A binder to this site on 2-amino-4-hydroxy-6-hydroxymethyldihydropteridine pyrophosphokinase from Dysgonomonas faced a mixed surface: isoleucines and leucines that favor burial, interspersed with charged and polar groups that are costly to strip of water unless given a partner.

The target sequence: MNKILLSIGTNENREASLVLCHQLLNNLFEEIHYSETSITKPYGVKYHNDFLNQLAIAYTEQDKEDIHAALKELEKKMGRKASDKESGIVVIDIDIVIWNQEIIKATDIERTYIKDLLPTLDIQLLS

The starting binder, a nanobody: QVQLQESGGGLVQAGGSLRLSCAASGITSNNYVMAWYRQTPGKQRERIAIIDSSGKTDYVDSVKGRFTISRDDAKNTMYLQMNSLIPEDTAVYYCNLYRAQNFLLSEFWGRGTQVTVSS

The predicted pose of the binder on its target:
Amino acid sequence: MNKILLSIGTNENREASLVLCHQLLNNLFEEIHYSETSITKPYGVKYHNDFLNQLAIAYTEQDKEDIHAALKELEKKMGRKASDKESGIVVIDIDIVIWNQEIIKATDIERTYIKDLLPTLDIQLLS
Amino acid sequence: QVQLQESGGGLVQAGGSLRLSCAASGITSNNYVMAWYRQTPGKQRERIAIIDSSGKTDYVDSVKGRFTISRDDAKNTMYLQMNSLIPEDTAVYYCNLYRAQNFLLSEFWGRGTQVTVSS
Repeated sequence: MNKILLSIGTNENREASLVLCHQLLNNLFEEIHYSETSITKPYGVKYHNDFLNQLAIAYTEQDKEDIHAALKELEKKMGRKASDKESGIVVIDIDIVIWNQEIIKATDIERTYIKDLLPTLDIQLLS
Repeated sequence: QVQLQESGGGLVQAGGSLRLSCAASGITSNNYVMAWYRQTPGKQRERIAIIDSSGKTDYVDSVKGRFTISRDDAKNTMYLQMNSLIPEDTAVYYCNLYRAQNFLLSEFWGRGTQVTVSS
């Protein structure tokens, strides 16, 4: 059983995007638990809208490469397009931040919203 | 207790080079992320380079091509090679380490080392 920390972000139709994202993630993972949400100002100069952020702890028997591919397909199903990057639109962005004890997205781990949202997950899930 | 000690700072003329080191003690595995930050008076600390446990790196644009971060896991030591230094690089440089144990994030900082680039 693999334990995963996911980072979820959206700056387009944020609340509706998050609801749809949960439906798809709940079908993907055998067990998943969500943090509270937070709103942060965009990182970088090309993003115009504030982000709605959330963390999740998920469990799976699948390997990292299969989960990465499934998350990419989920983003496509939600309407993420390659051109969105140039427009500053993020319909949905789902990153694997930690896989078991390995930090996968080092640049994300230091972000303030991760530090703020981790404590809003059940403490037993963090152990 | 994890402790970080920077070394290698000092005074250097513009165009010169310095190599910073950060030795980590109290570490039992190599599954951590290290970074260099710098801070000028009156400004927030800025992360300028980061290196993960697999050796993958990232840099801010202002140092790309001039600075190189690396790590030696046998010594639990991170390095910053700083070339083509300019006066705008003058700052206190801080070593930073993140570790995730059971998703508990621990962050550690060094005391900092001064780098001064004269024109």

Residues were numbered sequentially along each chain, without an antibody scheme. All structures and outcomes were computed, so each verdict on binding was a prediction from a modeled interface, not a measurement.

In the starting model, the binder's CDR3 loop gathered A100, F103 and L105 around target I98, while its Y98 and E107 engaged target K115. Binder V33, I50 and D58 covered target A106 and T107, and framework residues Y37 and R47 met target E110. Each variant was built on and compared with the working design, the best one up to that point.

The replacement N102S, in CDR3, was predicted to be neutral. The asparagine had only grazed target Q101, L126 and S127; serine rested against S127, and binder N31 gained contact with target E102. With so loose an attachment, there was apparently little to lose. The working design kept N102.

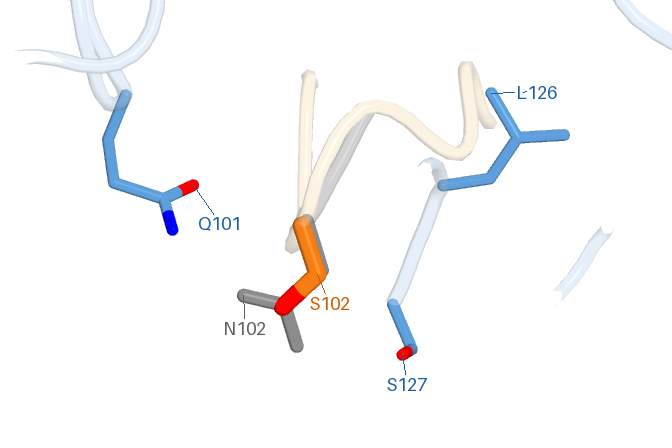
N102S near target Q101, L126 and S127, with the old side chain gray, the new one orange and target residues blue. Each close-up shows one of several predicted models, with close polar atoms joined by dashes; the text follows the consensus of the predictions, so the two can differ.

In CDR1, N31S left predicted binding about the same and was not adopted. Asparagine and serine both merely brushed target Q101, consistent with an exchange of small polar groups at the rim.

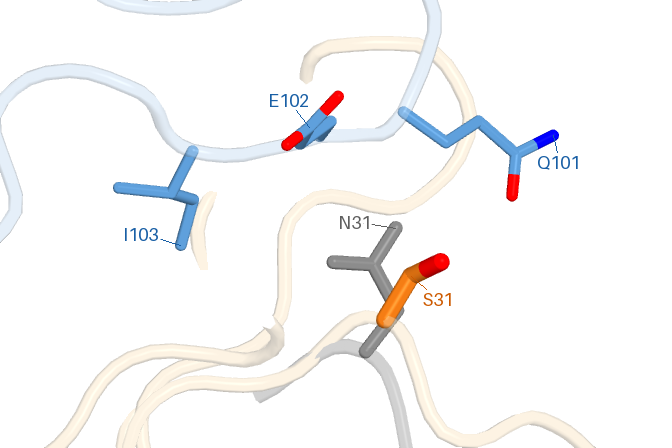
N31S beside target Q101, E102 and I103.

Y98P, in CDR3, was predicted to weaken binding and was dropped. The tyrosine had lain against target I109, E110 and K115, hydrogen bonding to the lysine, whereas the proline variant could not be placed reliably. Proline offers less reach and restricts the backbone, and either might have mattered.

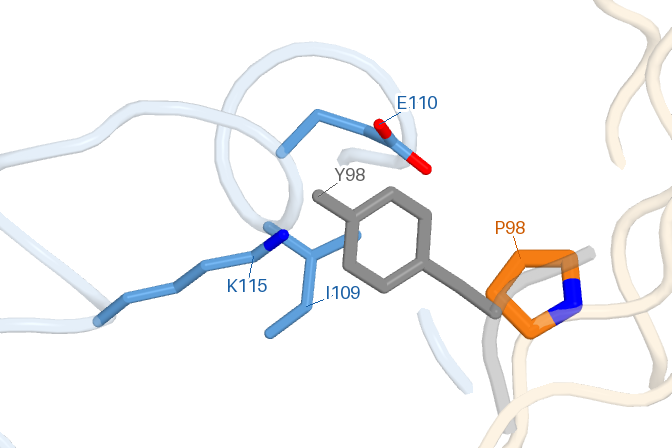
Y98P with target I109, E110 and K115.

The CDR2 variant D52V was predicted to bind worse. The aspartate had made only glancing contact with target A106, and valine yielded no dependable model of the complex. That faint contact did not explain the loss. The starting sequence remained the working design.

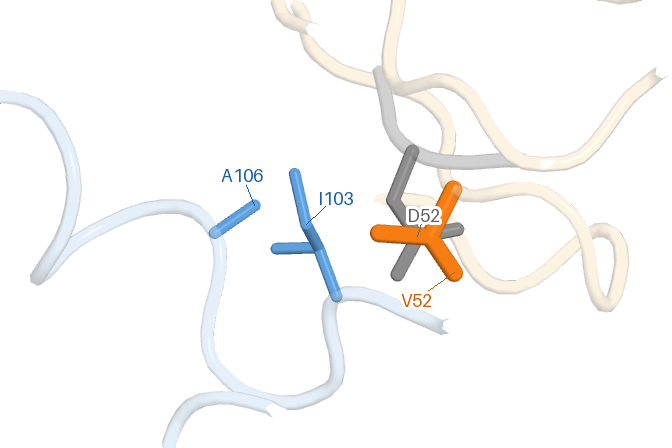
D52V near target I103 and A106.

Together, the CDR3 replacements F103I+L104Q were predicted to strengthen binding. Isoleucine kept the phenylalanine's contacts with target K3, I4, L5, I57 and I98, but gave up L126. Where binder L104 had scarcely reached target L126, glutamine settled against it and hydrogen bonded to its backbone. Binder N102 also gained hydrogen bonds to target K3 and the backbone of L126 and S127. The loop seemed to have secured the target's C-terminus while still covering the hydrophobic patch, although neither replacement could be credited alone. This variant became the working design.

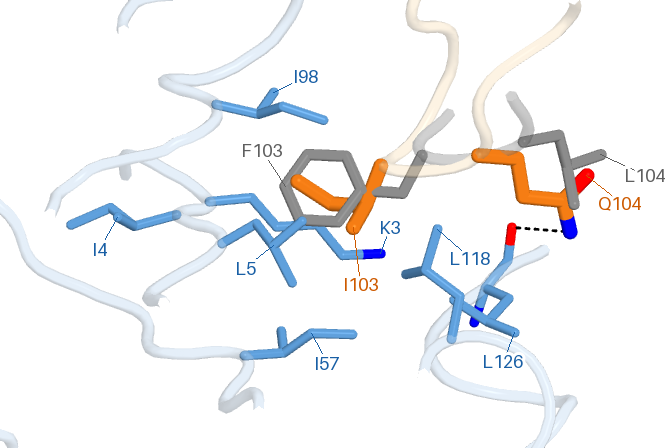
F103I+L104Q among target K3, I4, L5, I57, I98, L118 and L126.

V33Y+S53R, spanning CDR1 and CDR2, was predicted to diminish binding sharply and was discarded. The valine had sat against target I103 and A106, with the serine at the fringe of target E102. No trustworthy bound arrangement emerged afterward. Both new side chains were much larger, so crowding was plausible, but their effects could not be separated.

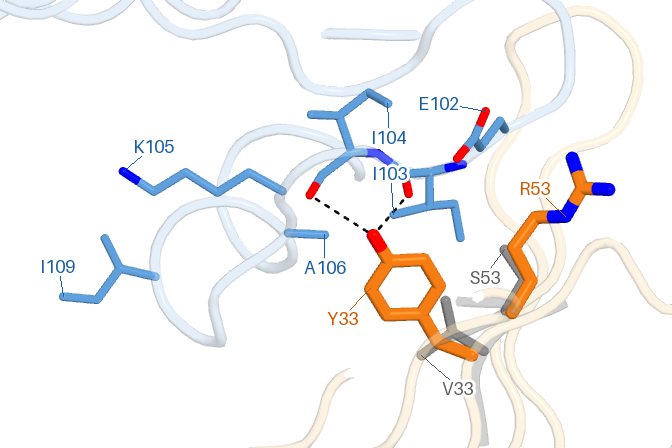
V33Y+S53R facing target E102, I103, A106 and their neighbors.

A100T, in CDR3, was predicted to be beneficial. Threonine retained the alanine's contacts with target I98 and I103 and added Q101, while binder I103 gained contact with target L126. Its short branch, bearing a methyl and a hydroxyl, probably suited this border between nonpolar and polar surface. T100 joined the working design.

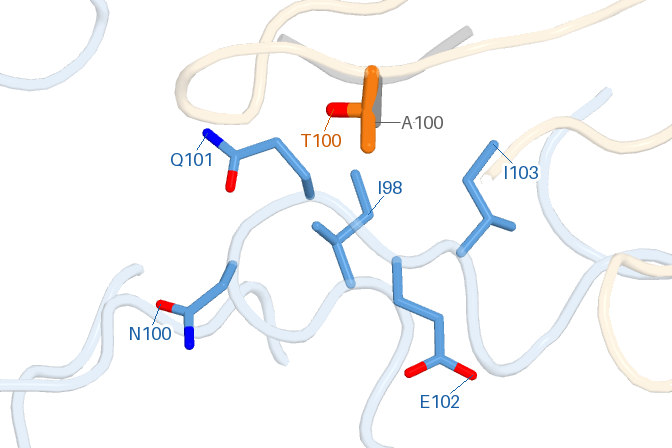
A100T beside target I98, Q101 and I103.

The CDR3 pair R99M+N102L was predicted to bind far worse and was not kept. Binder R99 had hardly touched target I103, but N102 had been hydrogen bonding to target K3 and the backbone of L126 and S127. The variant's position on the target was unresolved. Leucine's side chain cannot form those bonds, a likely cost, though R99M might also have contributed.

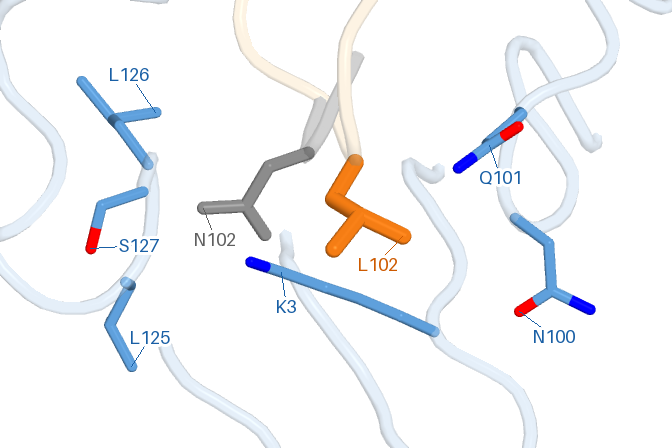
N102L near target K3, L126 and S127.

On its own, N102I was predicted to weaken binding greatly, so N102 stayed. No reliable complex was obtained, and isoleucine had no polar group to offer target K3 or the terminal backbone. Serine had been tolerated before those hydrogen bonds appeared, so the contrast could reflect serine's small, polar character, the changed loop, or both.

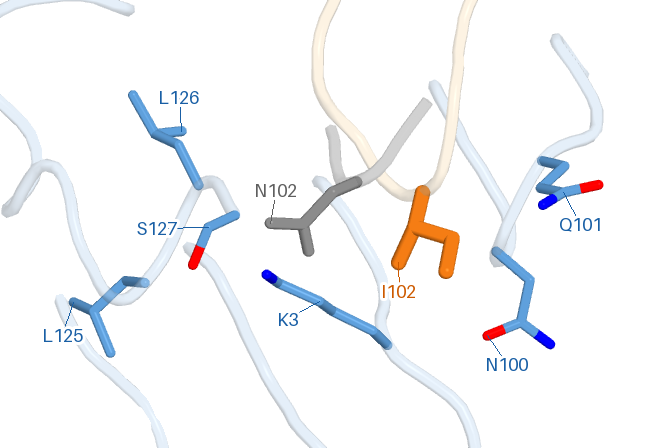
N102I near target K3, L126 and S127.

T100N was predicted to be strongly deleterious. Asparagine still touched target I98 and I103, and traded the threonine's packing against Q101 for a hydrogen bond to that residue's backbone. Binder N31 also gained packing and a backbone hydrogen bond with target Q101, and binder Y98 leaned against target K115. These contacts did not account for the result, a reminder that extra hydrogen bonds need not improve a design. T100 was retained.

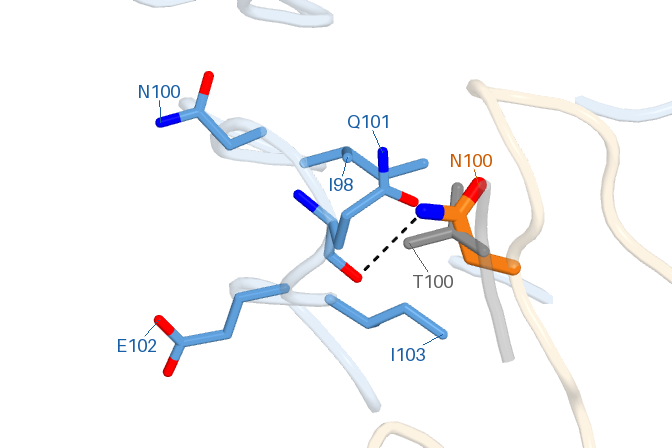
T100N beside target I98, Q101 and I103.

Combining I50Y+N102Q was predicted to diminish binding severely. Binder I50, in CDR2, had covered target A106 and T107, and N102 had held target K3 and the C-terminus; the new contacts could not be assigned with confidence. Tyrosine may have been too bulky, or glutamine's extra methylene may have carried the amide past its partners. Neither replacement was carried forward.

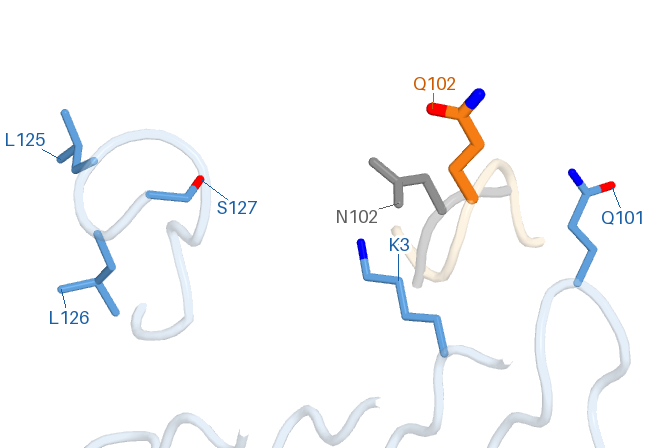
N102Q with target K3, L126 and S127.

The variant Y98G+Q104R was predicted to bind much worse and was set aside. It removed the ring that met target I109 and E110, the hydroxyl bonded to K115, and the glutamine that engaged target L126. No convincing placement was found. A gap left by glycine or a poorly accommodated arginine could each have been responsible.

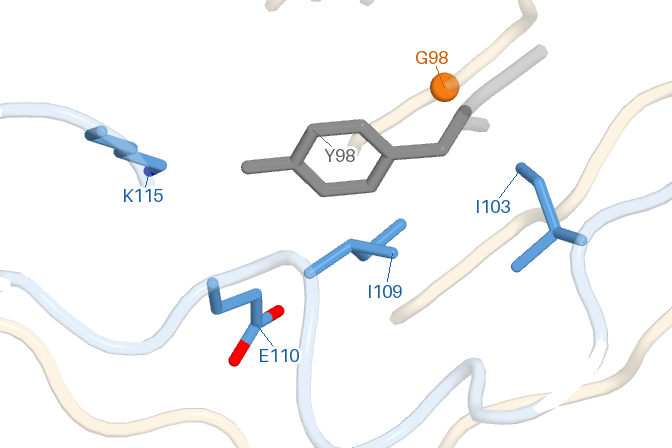
Y98G near target I109, E110 and K115.

T100D was predicted to weaken binding markedly, leaving the working design unchanged. Threonine had fitted against target I98, Q101 and I103, while aspartate gave no well-defined complex. Burying a charge beside isoleucines is costly, but neutral asparagine had also fared badly, suggesting that shape and the loss of nonpolar surface mattered too.

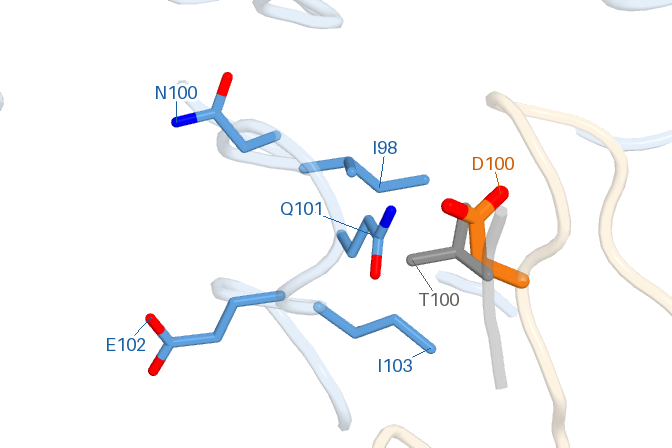
T100D beside target I98, Q101 and I103.

With Y98L, predicted binding was essentially unchanged. Leucine contacted target I103 and R111 in place of the tyrosine's I109, E110 and K115. Binder Y37 and R47 lost their hydrogen bond and salt bridge to target E110, and binder I103 lost target L126. Meanwhile, target R111 formed a salt bridge with binder E107 but approached the like charge of binder R47. Gains and losses apparently balanced in a rearranged interface, and the tyrosine stayed.

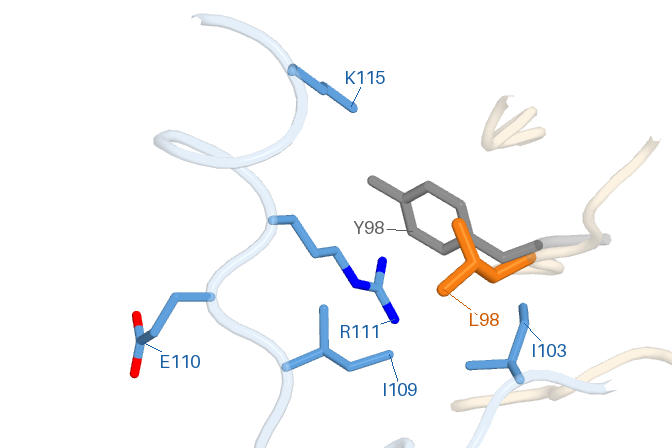
Y98L among target I103, I109, E110, R111 and K115.

The CDR2 charge reversal K56E was predicted to be deleterious and was rejected. Neither lysine nor glutamate made persistent contact with the target, so direct contacts offered no explanation.

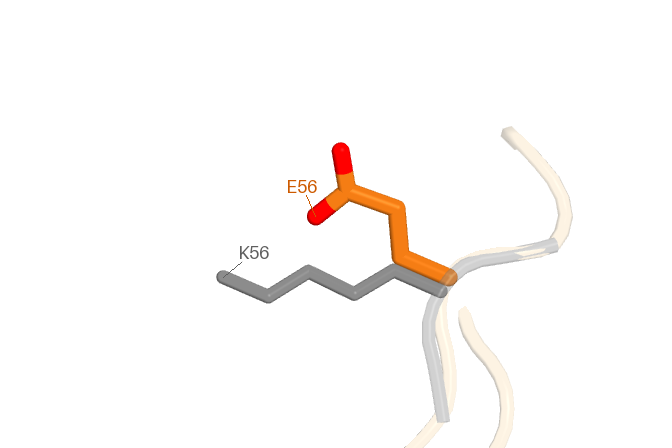
K56E, with no target residue close enough to be drawn.

Y98W was predicted to boost binding and entered the working design. Tryptophan maintained contact with target I109 and E110 but lacked the tyrosine's hydrogen bond to K115. Its broader ring probably covered this helical surface more effectively. As leucine had also suggested, that hydrogen bond appeared dispensable when a substantial hydrophobic side chain remained.

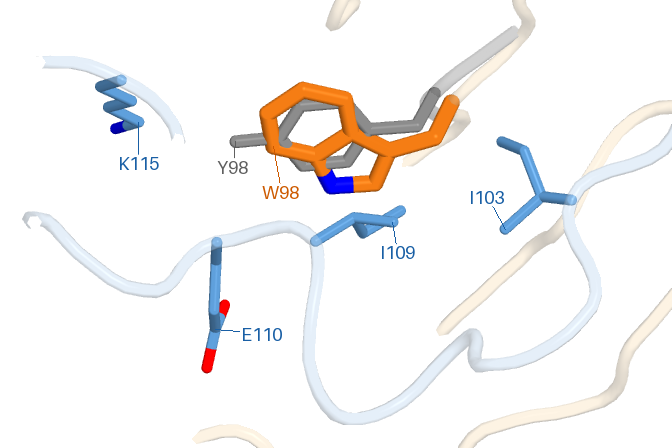
Y98W with target I109, E110 and K115.

The best design overall thus carried Y98W+A100T+F103I+L104Q. It was predicted to bind far better than the start, with moderate confidence in the modeled interface.

Its sequence: QVQLQESGGGLVQAGGSLRLSCAASGITSNNYVMAWYRQTPGKQRERIAIIDSSGKTDYVDSVKGRFTISRDDAKNTMYLQMNSLIPEDTAVYYCNLWRTQNIQLSEFWGRGTQVTVSS

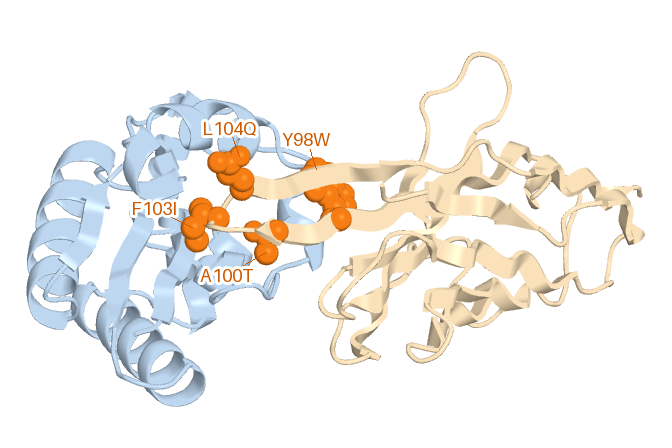
The final complex, with the target pale blue, the binder pale orange and the side chains of Y98W+A100T+F103I+L104Q as orange spheres.

Taken together, the predictions favored a binder whose CDR3 combined hydrophobic cover with well-placed polar groups. That meant a large aromatic at 98 against target I109 and E110, a compact threonine at 100 against target I98 and I103, and aliphatic residues at 103 and 105 around target I98. Binder N102 and Q104 supplied amides for the target's C-terminal backbone, although binder I103 and Q104 were favored only as a pair. Outside the loop, the best model retained binder V33 and I50 against target A106, and binder Y37 and R47 as polar partners for target E110, none of them varied alone.

The predictions disfavored proline at binder position 98, asparagine or aspartate at 100, and isoleucine in place of the hydrogen-bonded N102, along with D52V and K56E for reasons the contacts left open. Bulkier residues at binder 33, 50 and 53, glycine at 98, methionine at 99, leucine or glutamine at 102 and arginine at 104 also warranted caution, though only on the evidence of paired replacements.